Biochemist: The target is a SmpA/OmlA domain-containing lipoprotein from Desulfobulbaceae. Its site mixes aromatic rings, charged groups and exposed backbone, so a binder has to cover greasy surface while compensating polar groups for the water they lose. Our binder is a nanobody.

The target sequence is: MRLQYPLRRRLLPLLCGLMLAGCVSAGKDFNVHMVPHIKLHQTTRAQIEQMFGPPWRTGVEDGRQTWSYGTYKYGVSDTLSRDLVVRFDADGTVASYTFNSNYPEDKQL

The starting nanobody is: QLQLVESGGGLVQAGGSMRLSCAASRNIDRYIMGWHRQAPGKQRELVAKILFDLPLYADSVKGRFTISRDNTKNTVYLQMNSLKVEDTAVYYCAAKFASSDDYYWGQGTQVTVSS

Predicted complex (target, then binder):
Amino acid sequence: MRLQYPLRRRLLPLLCGLMLAGCVSAGKDFNVHMVPHIKLHQTTRAQIEQMFGPPWRTGVEDGRQTWSYGTYKYGVSDTLSRDLVVRFDADGTVASYTFNSNYPEDKQL
Amino acid sequence: QLQLVESGGGLVQAGGSMRLSCAASRNIDRYIMGWHRQAPGKQRELVAKILFDLPLYADSVKGRFTISRDNTKNTVYLQMNSLKVEDTAVYYCAAKFASSDDYYWGQGTQVTVSS
Repeated sequence: MRLQYPLRRRLLPLLCGLMLAGCVSAGKDFNVHMVPHIKLHQTTRAQIEQMFGPPWRTGVEDGRQTWSYGTYKYGVSDTLSRDLVVRFDADGTVASYTFNSNYPEDKQL
Repeated sequence: QLQLVESGGGLVQAGGSMRLSCAASRNIDRYIMGWHRQAPGKQRELVAKILFDLPLYADSVKGRFTISRDNTKNTVYLQMNSLKVEDTAVYYCAAKFASSDDYYWGQGTQVTVSS
């Protein structure tokens, strides 16, 4: 903690701060390339965990269990984000999902 | 269509405090919520914004203003302390989804700080 700048192995926060003045990061990286492989009413909760890892957040939406994955980098002027919300049926399969991203490389997903 | 309604503005003496509220017409949990202001003859500028529990502030208000949210009430607050004449502006509540460039705006509430 005594270090004024990034002498510790937490250089990522420094890079984020230098690139975007006042940048804040939230969430956790996840494998966005697997999003098109989600099959409604077929892909199970266990398969979602295998694809994306444990969820960053869990919740309930309209009575359905939700698992959320997200990466957020935002500053005073810019926001860069991608997130995935997966909603499960009572039988443990995916009822629906929502994926949103403004990463340029995600436009083809 | 997210609708935003600000309240709490008015006249206050320099050094005083004021709390603004912004009521949203639906759930705001996944939105970046914020406050912007526009003084006469100036462009609208960010005052504060919040994503989840992570606030960000413009340098001019750090340490004096606090943004907070109550997702159970779909409401965002701006607590303004140690107010200065230069804080006089119309204050707008704003919302956007993190990956979107499109903002939803309230109608604004006037804050006037007198010396």

How should I read the comparisons?

Structural biologist: Structures and binding outcomes alike are computed, reflecting a model's assessment of the interface rather than any measurement. Each trial alters the best design so far, called the reference, and is compared with it. Numbering runs sequentially along each chain, without an antibody scheme.

Biochemist: Take asparagine in place of the binder's Leu54, in CDR2. What does the leucine touch, and what follows?

Structural biologist: It rests against the target's Val24 and Ala26, and its backbone hydrogen-bonds to Tyr74. The variant ranks higher and becomes the reference. Asn54 keeps Val24 and the backbone bond but gives up Ala26, while binder Ser99 loses touch with target Asn102. Those losses don't explain the gain, though a polar side chain may suit this spot.

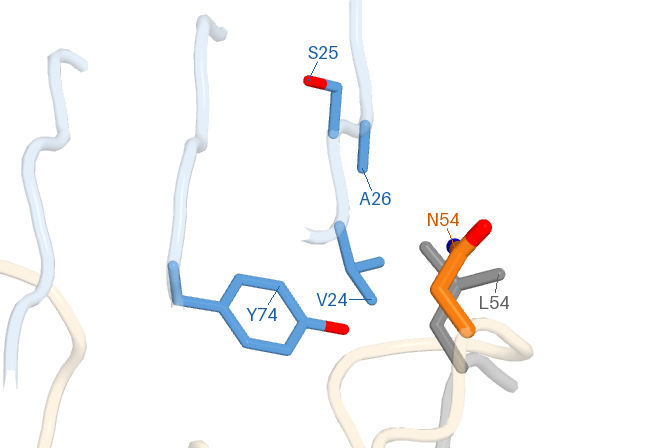
Asparagine (orange) in place of binder Leu54 (gray), with target Val24, Ala26 and Tyr74 (blue). These views use one predicted model apiece and draw its polar contacts as dashes; the text goes by what most predictions agree on, which may be fewer bonds.

Biochemist: What about valine in place of Phe52, together with phenylalanine in place of Asn54?

Structural biologist: Phe52, also in CDR2, lies against target Trp56, Arg57 and Tyr72, while Asn54 has the contacts just described. This pair ranks far lower, and the nanobody cannot be placed reliably. Valine may be too short to replace the ring, but either substitution could be responsible.

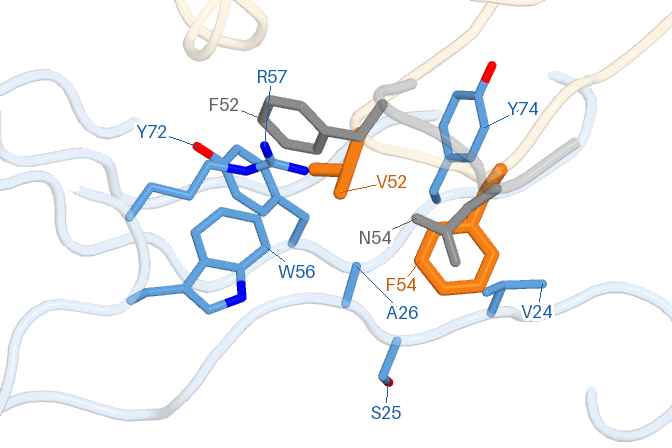
Valine in place of Phe52 and phenylalanine in place of Asn54, with target Val24, Trp56, Arg57, Tyr72 and Tyr74.

Biochemist: In CDR3, how does glycine in place of Ser99 fare?

Structural biologist: The serine touches target Asn100 and hydrogen-bonds through its backbone to Ser81. With glycine the modelled interaction gets stronger, so it is carried forward. Gly99 makes a backbone-to-backbone hydrogen bond with target Asn102, and binder Ala98 releases its bond to Ser81. In CDR2, Leu56 gains target Cys23 and Asn54 loses Val24. Glycine's flexibility probably lets CDR3 lie differently along the target.

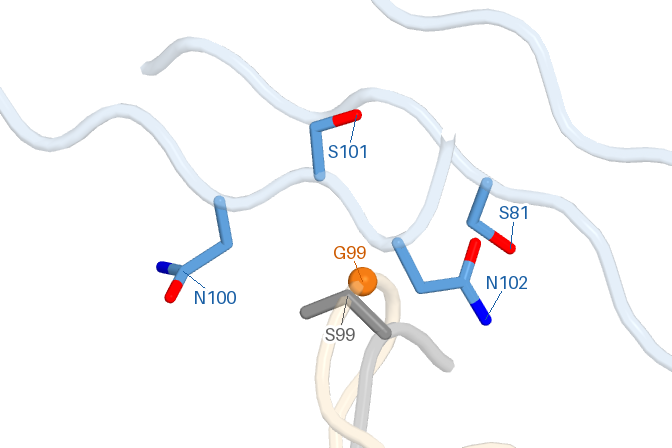
Glycine in place of Ser99, with target Ser81, Asn100, Ser101 and Asn102.

Biochemist: And leucine in place of that Gly99, which bonds to the backbone of target Asn102?

Structural biologist: That is expected to hurt a great deal. Leucine touches target Ser81, Asn100 and Ser101, but the Asn102 bond disappears, the nanobody shifts, and binder Phe97 comes away from Asn100. Bulk here seems to prevent a close backbone approach.

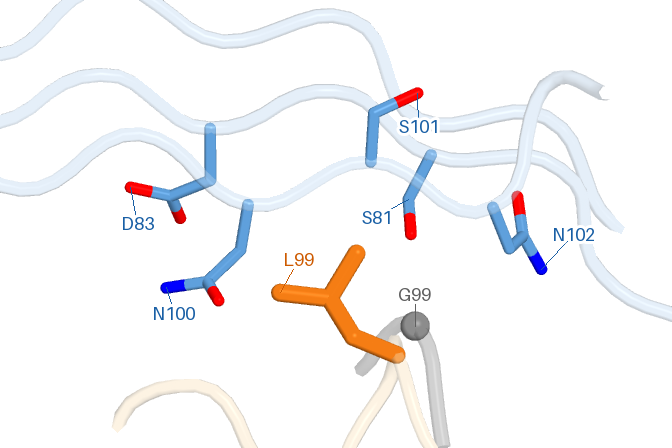
Leucine in place of Gly99 near target Ser81, Asn100 and Asn102, with the earlier binder overlaid on the new pose.

Biochemist: Suppose we have isoleucine in place of Leu56, in CDR2.

Structural biologist: Leu56 spans target Cys23, Val24, Tyr74, Gly75 and Val76. Its isomer ranks worse. Isoleucine no longer reaches Cys23 or Val76, although binder Asn54 regains Val24. The two side chains are similarly greasy, so the likely issue is shape, since isoleucine branches closer to the backbone.

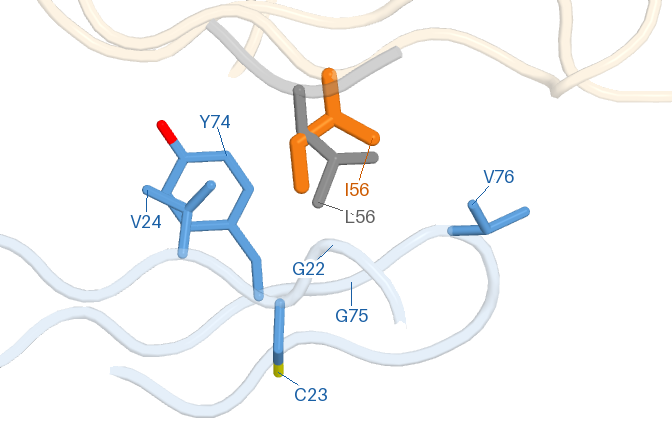
Isoleucine in place of Leu56, with target Cys23, Val24, Tyr74, Gly75 and Val76.

Biochemist: What happens in CDR1 with asparagine in place of Asp29?

Structural biologist: Asp29 forms a salt bridge with target Arg57. The variant is expected to be a weaker binder. Asn29 finds no lasting partner, though binder Ala98 picks up target Asp83. Because the amide is about the same size as the acid, the missing negative charge is the probable cause.

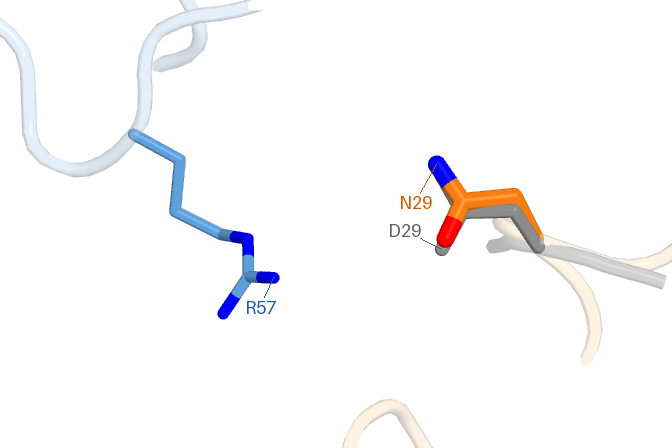
Asparagine in place of Asp29, with target Arg57.

Biochemist: How about glycine in place of Leu51?

Structural biologist: This CDR2 leucine sits against target Tyr72 and Tyr74, with a backbone hydrogen bond to the latter. The modelled interaction gets much weaker. Glycine keeps the bond but loses the packing on both rings, and the salt bridge from binder Asp29 to target Arg57 goes too. CDR3 gains contacts with target Ser81 and Asp83, which apparently cannot make up for uncovering the tyrosines.

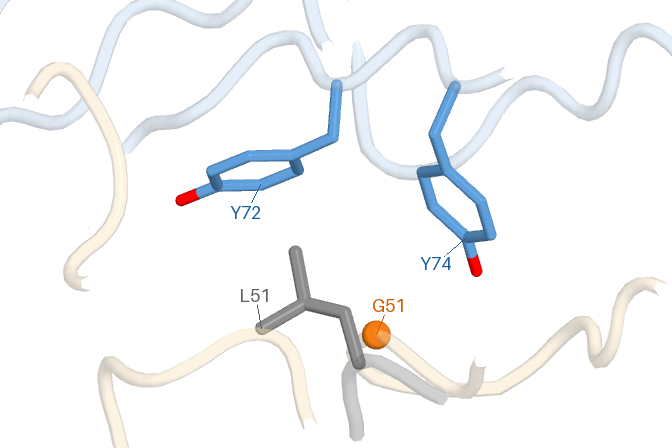
Glycine in place of Leu51, with target Tyr72 and Tyr74.

Biochemist: Next door, what does tyrosine in place of Phe52 do?

Structural biologist: It adds a hydroxyl to the ring that meets target Trp56, Arg57 and Tyr72. The trial ranks far worse. Tyrosine keeps those neighbours, so its own contacts don't explain the drop. Binder Arg30 gains a salt bridge to target Glu61 but also approaches the like-charged Arg87. One possibility is that the hydroxyl is costly to accommodate here.

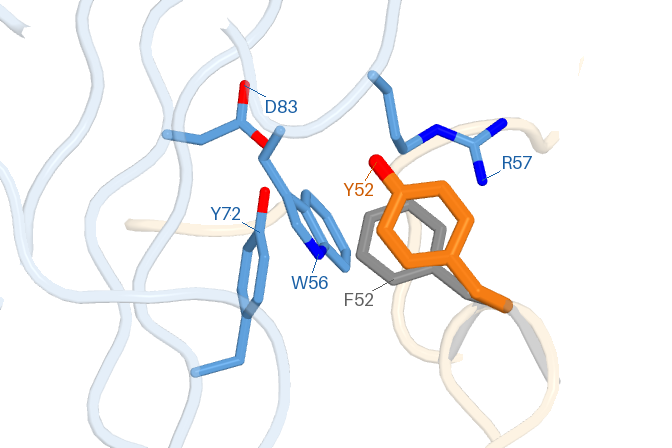
Tyrosine in place of Phe52 near target Trp56, Arg57 and Tyr72, with the earlier binder overlaid on the new pose.

Biochemist: Back in CDR3, consider glutamate in place of Ala98.

Structural biologist: The alanine touches target Tyr72. Glutamate is expected to hurt badly, and no dependable binding arrangement emerges. I can only infer that a long, charged side chain fits poorly beside that ring, perhaps also being repelled by the target's nearby Asp83.

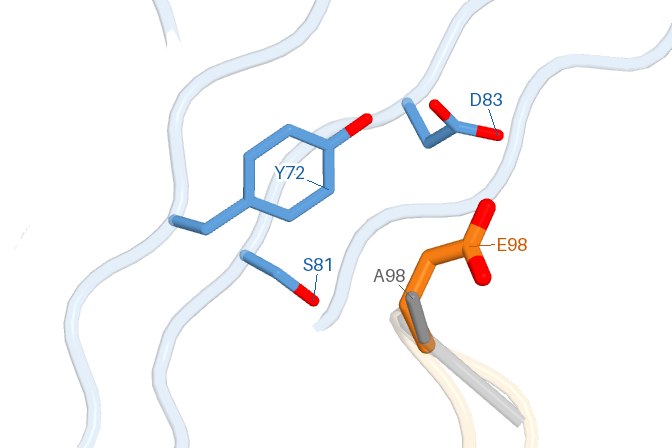
Glutamate in place of Ala98, with target Tyr72, Ser81 and Asp83.

Biochemist: And glutamate in place of Asp101, further along the binder's CDR3?

Structural biologist: Asp101 hydrogen-bonds to target Asn102. The ranking is essentially unchanged, and the reference keeps aspartate. Glutamate makes the same bond, which suggests there is room for its extra methylene.

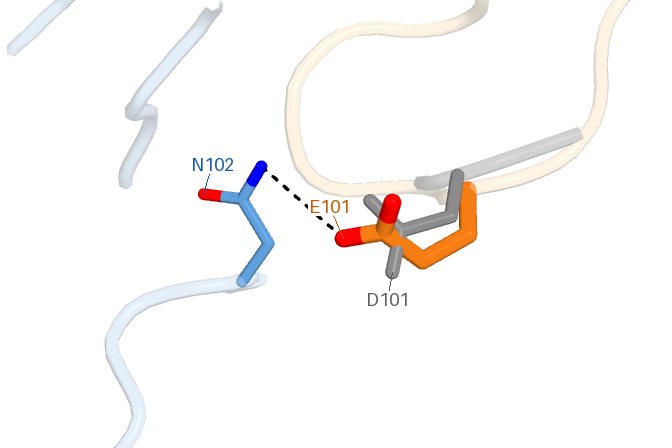
Glutamate in place of binder Asp101, with target Asn102.

Biochemist: What of aspartate in place of Lys49, combined with glutamate in place of Phe52?

Structural biologist: Lys49, in CDR2, lies along target Tyr74 and hydrogen-bonds to the Gly75 backbone. Phe52 covers the target's Trp56, Arg57 and Tyr72. The combination ranks much lower, with a placement too uncertain to read contacts from. Reversing a charge and replacing a ring with an acid could each be damaging, and this trial cannot separate them.

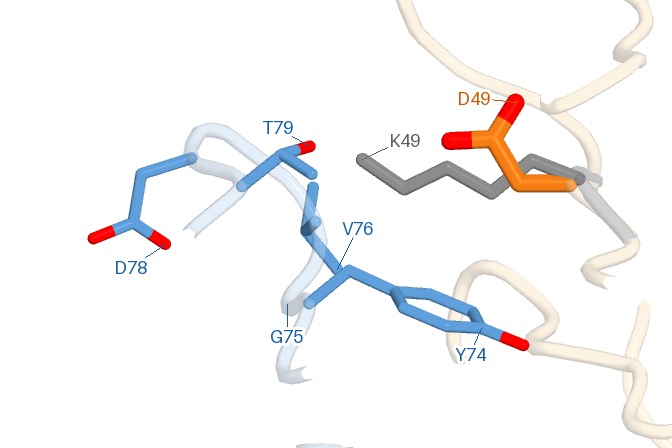
Aspartate in place of Lys49 near target Tyr74, Gly75 and Asp78, with the variant overlaid on the earlier pose.

Biochemist: Then take alanine in place of Lys49, with serine in place of Phe97.

Structural biologist: The lysine engages target Tyr74 and Gly75 as before, and Phe97 in CDR3 leans on target Asn100. A weaker binder is expected. Neither smaller residue holds a consistent contact, and binder Leu56 loses target Cys23 and Val76, although binder Ile32, Lys96 and Ala98 gain contacts. Lost reach at either substituted position could account for the result.

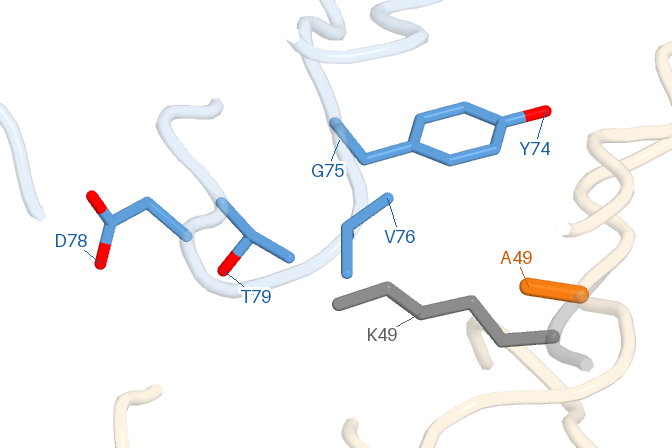
Alanine in place of Lys49, with target Tyr74, Gly75 and Val76.

Biochemist: What about asparagine in place of Lys49 alone, at that same contact with target Tyr74 and Gly75?

Structural biologist: It ranks lower. Asparagine only grazes those residues, and binder Leu51 loses its backbone bond to Tyr74, while CDR3 gains contacts with target Thr79 and Ser81. Lysine probably suits the spot because its long hydrocarbon stem can lie on the ring while its amine reaches the backbone.

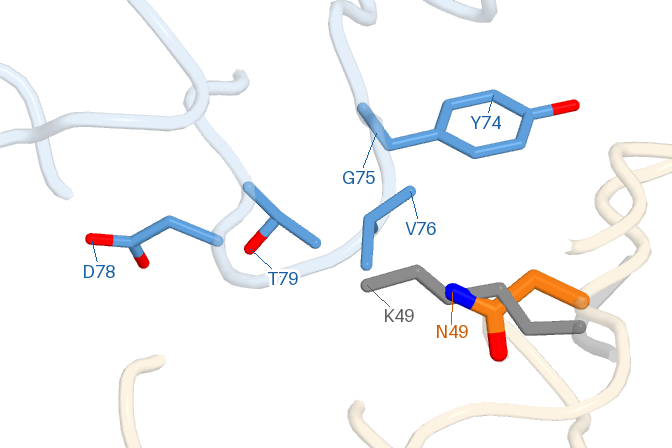
Asparagine in place of Lys49, with target Tyr74, Gly75 and Thr79.

Biochemist: How does histidine in place of Arg30 fare alongside tyrosine in place of Phe97?

Structural biologist: In the reference, Arg30 of CDR1 forms a salt bridge with target Asp83 and touches Val85, while Phe97 meets target Asn100. The pair ranks better, and both substitutions enter the reference. His30 hydrogen-bonds to target Arg57 and Asp83 and rests against Asp83 and Val85. Tyr97 keeps Asn100 and adds its own hydrogen bond to Asp83. Binder Ala98 also touches Asp83, and Gly99 gains a backbone bond with target Ser101. This polar network plausibly explains the gain, but neither substitution can be credited alone.

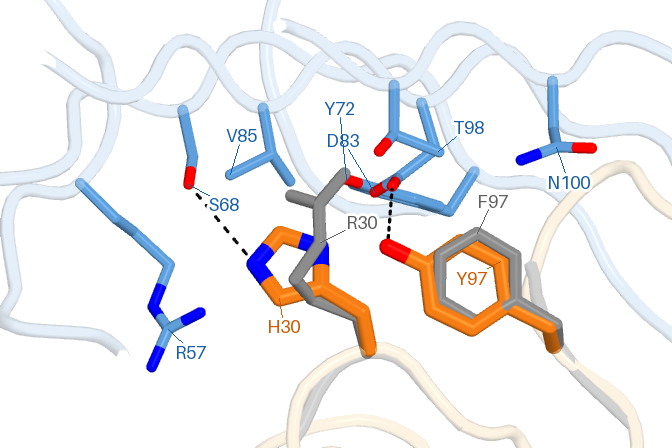
Histidine in place of Arg30 and tyrosine in place of Phe97 near target Arg57, Asp83, Val85 and Asn100, with the earlier binder overlaid on the new pose.

Biochemist: What comes of asparagine in place of Ile32, with leucine in place of Asn54?

Structural biologist: Ile32, in CDR1, contacts target Thr79. Asn54 now touches target Val24 and bonds through its backbone to Tyr74. Together the substitutions are expected to hurt. Asn32 merely brushes Tyr74 and Thr79, and Leu54 retains only the backbone bond. Hydrogen bonds from binder His30 to target Arg57 and from binder Lys96 to target Thr79 also disappear. Looser packing at position 32 may contribute, but leucine at 54 already ranks below asparagine in the first trial.

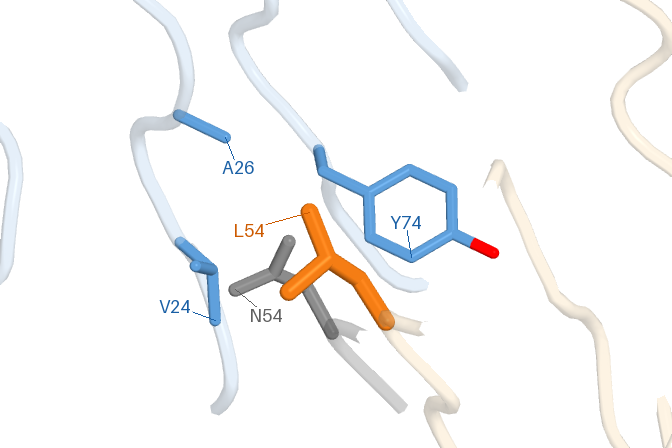
Leucine in place of Asn54, with target Val24, Ala26 and Tyr74.

Biochemist: And tyrosine in place of Phe52, paired with glutamine in place of Pro55?

Structural biologist: Phe52 still sits against target Trp56, Arg57 and Tyr72, whereas Pro55, in the same loop, hardly reaches target Val24. Here the modelled interaction gets far weaker. Tyr52 keeps the ring's partners, and Gln55 makes no persistent contact. Binder Lys49 trades its Tyr74 packing and Val76 bond for a bond to target Thr79, and His30 loses Arg57. Meanwhile binder Asn54 gains packing on Tyr74, and Lys96 gains a salt bridge to target Asp78. Tyrosine's large penalty on its own makes it the likelier cause, though glutamine may contribute.

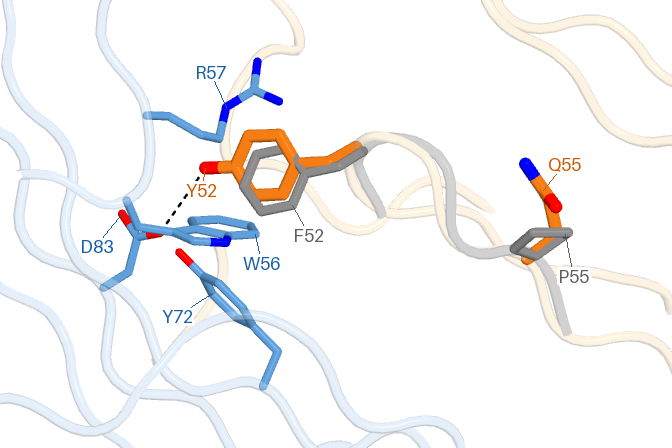
Tyrosine in place of Phe52 and glutamine in place of Pro55, with target Trp56, Arg57 and Tyr72.

Biochemist: What does proline in place of Ala98 do?

Structural biologist: The alanine now touches both Tyr72 and Asp83 on the target. Proline ranks far lower. It keeps both contacts, but neighbouring Gly99 loses its backbone bond to target Asn102. The bonds from binder His30 to target Arg57 and from binder Lys49 to target Val76 also go. Proline's ring restricts the backbone, which probably distorts CDR3.

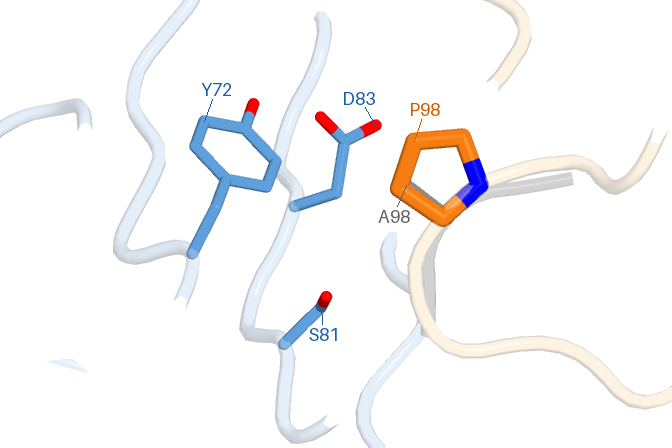
Proline in place of Ala98, with target Tyr72, Ser81 and Asp83.

Biochemist: Which design comes out best overall?

Structural biologist: The one carrying His30, Asn54, Tyr97 and Gly99. It ranks far higher than the start, and its interface is predicted with confidence.

Its sequence is: QLQLVESGGGLVQAGGSMRLSCAASRNIDHYIMGWHRQAPGKQRELVAKILFDNPLYADSVKGRFTISRDNTKNTVYLQMNSLKVEDTAVYYCAAKYAGSDDYYWGQGTQVTVSS

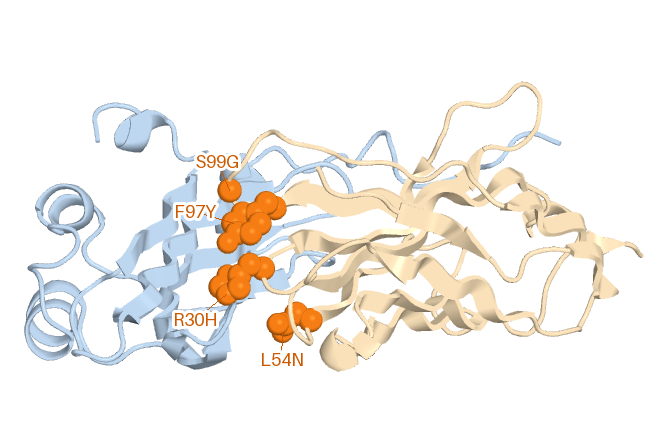
The final complex, with the target pale blue, the binder pale orange and side chains that differ from the start as orange spheres.

Biochemist: So what does this target want from a binder?

Structural biologist: The predictions favor well-fitted hydrophobic side chains in CDR2. Leu51 covers target Tyr72 and Tyr74, Phe52 meets target Trp56, Arg57 and Tyr72, and Leu56 reaches from target Val24 to Val76. Around these, they favor a long Lys49 bonding to the target's backbone, a polar Asn54, and a negative Asp29 facing target Arg57. His30 and Tyr97 are favored as a pair around target Asp83. In CDR3, small Ala98 and flexible Gly99 appear to let the two backbones meet, while position 101 accepts either acid.

The predictions argue against bulk at binder position 99, glutamate or proline at 98, a shortened side chain at 49 or 51, and loss of the charge at 29. Even conservative substitutions need care at the hydrophobic contacts: isoleucine at 56 is expected to weaken binding, and tyrosine at 52 to weaken it greatly.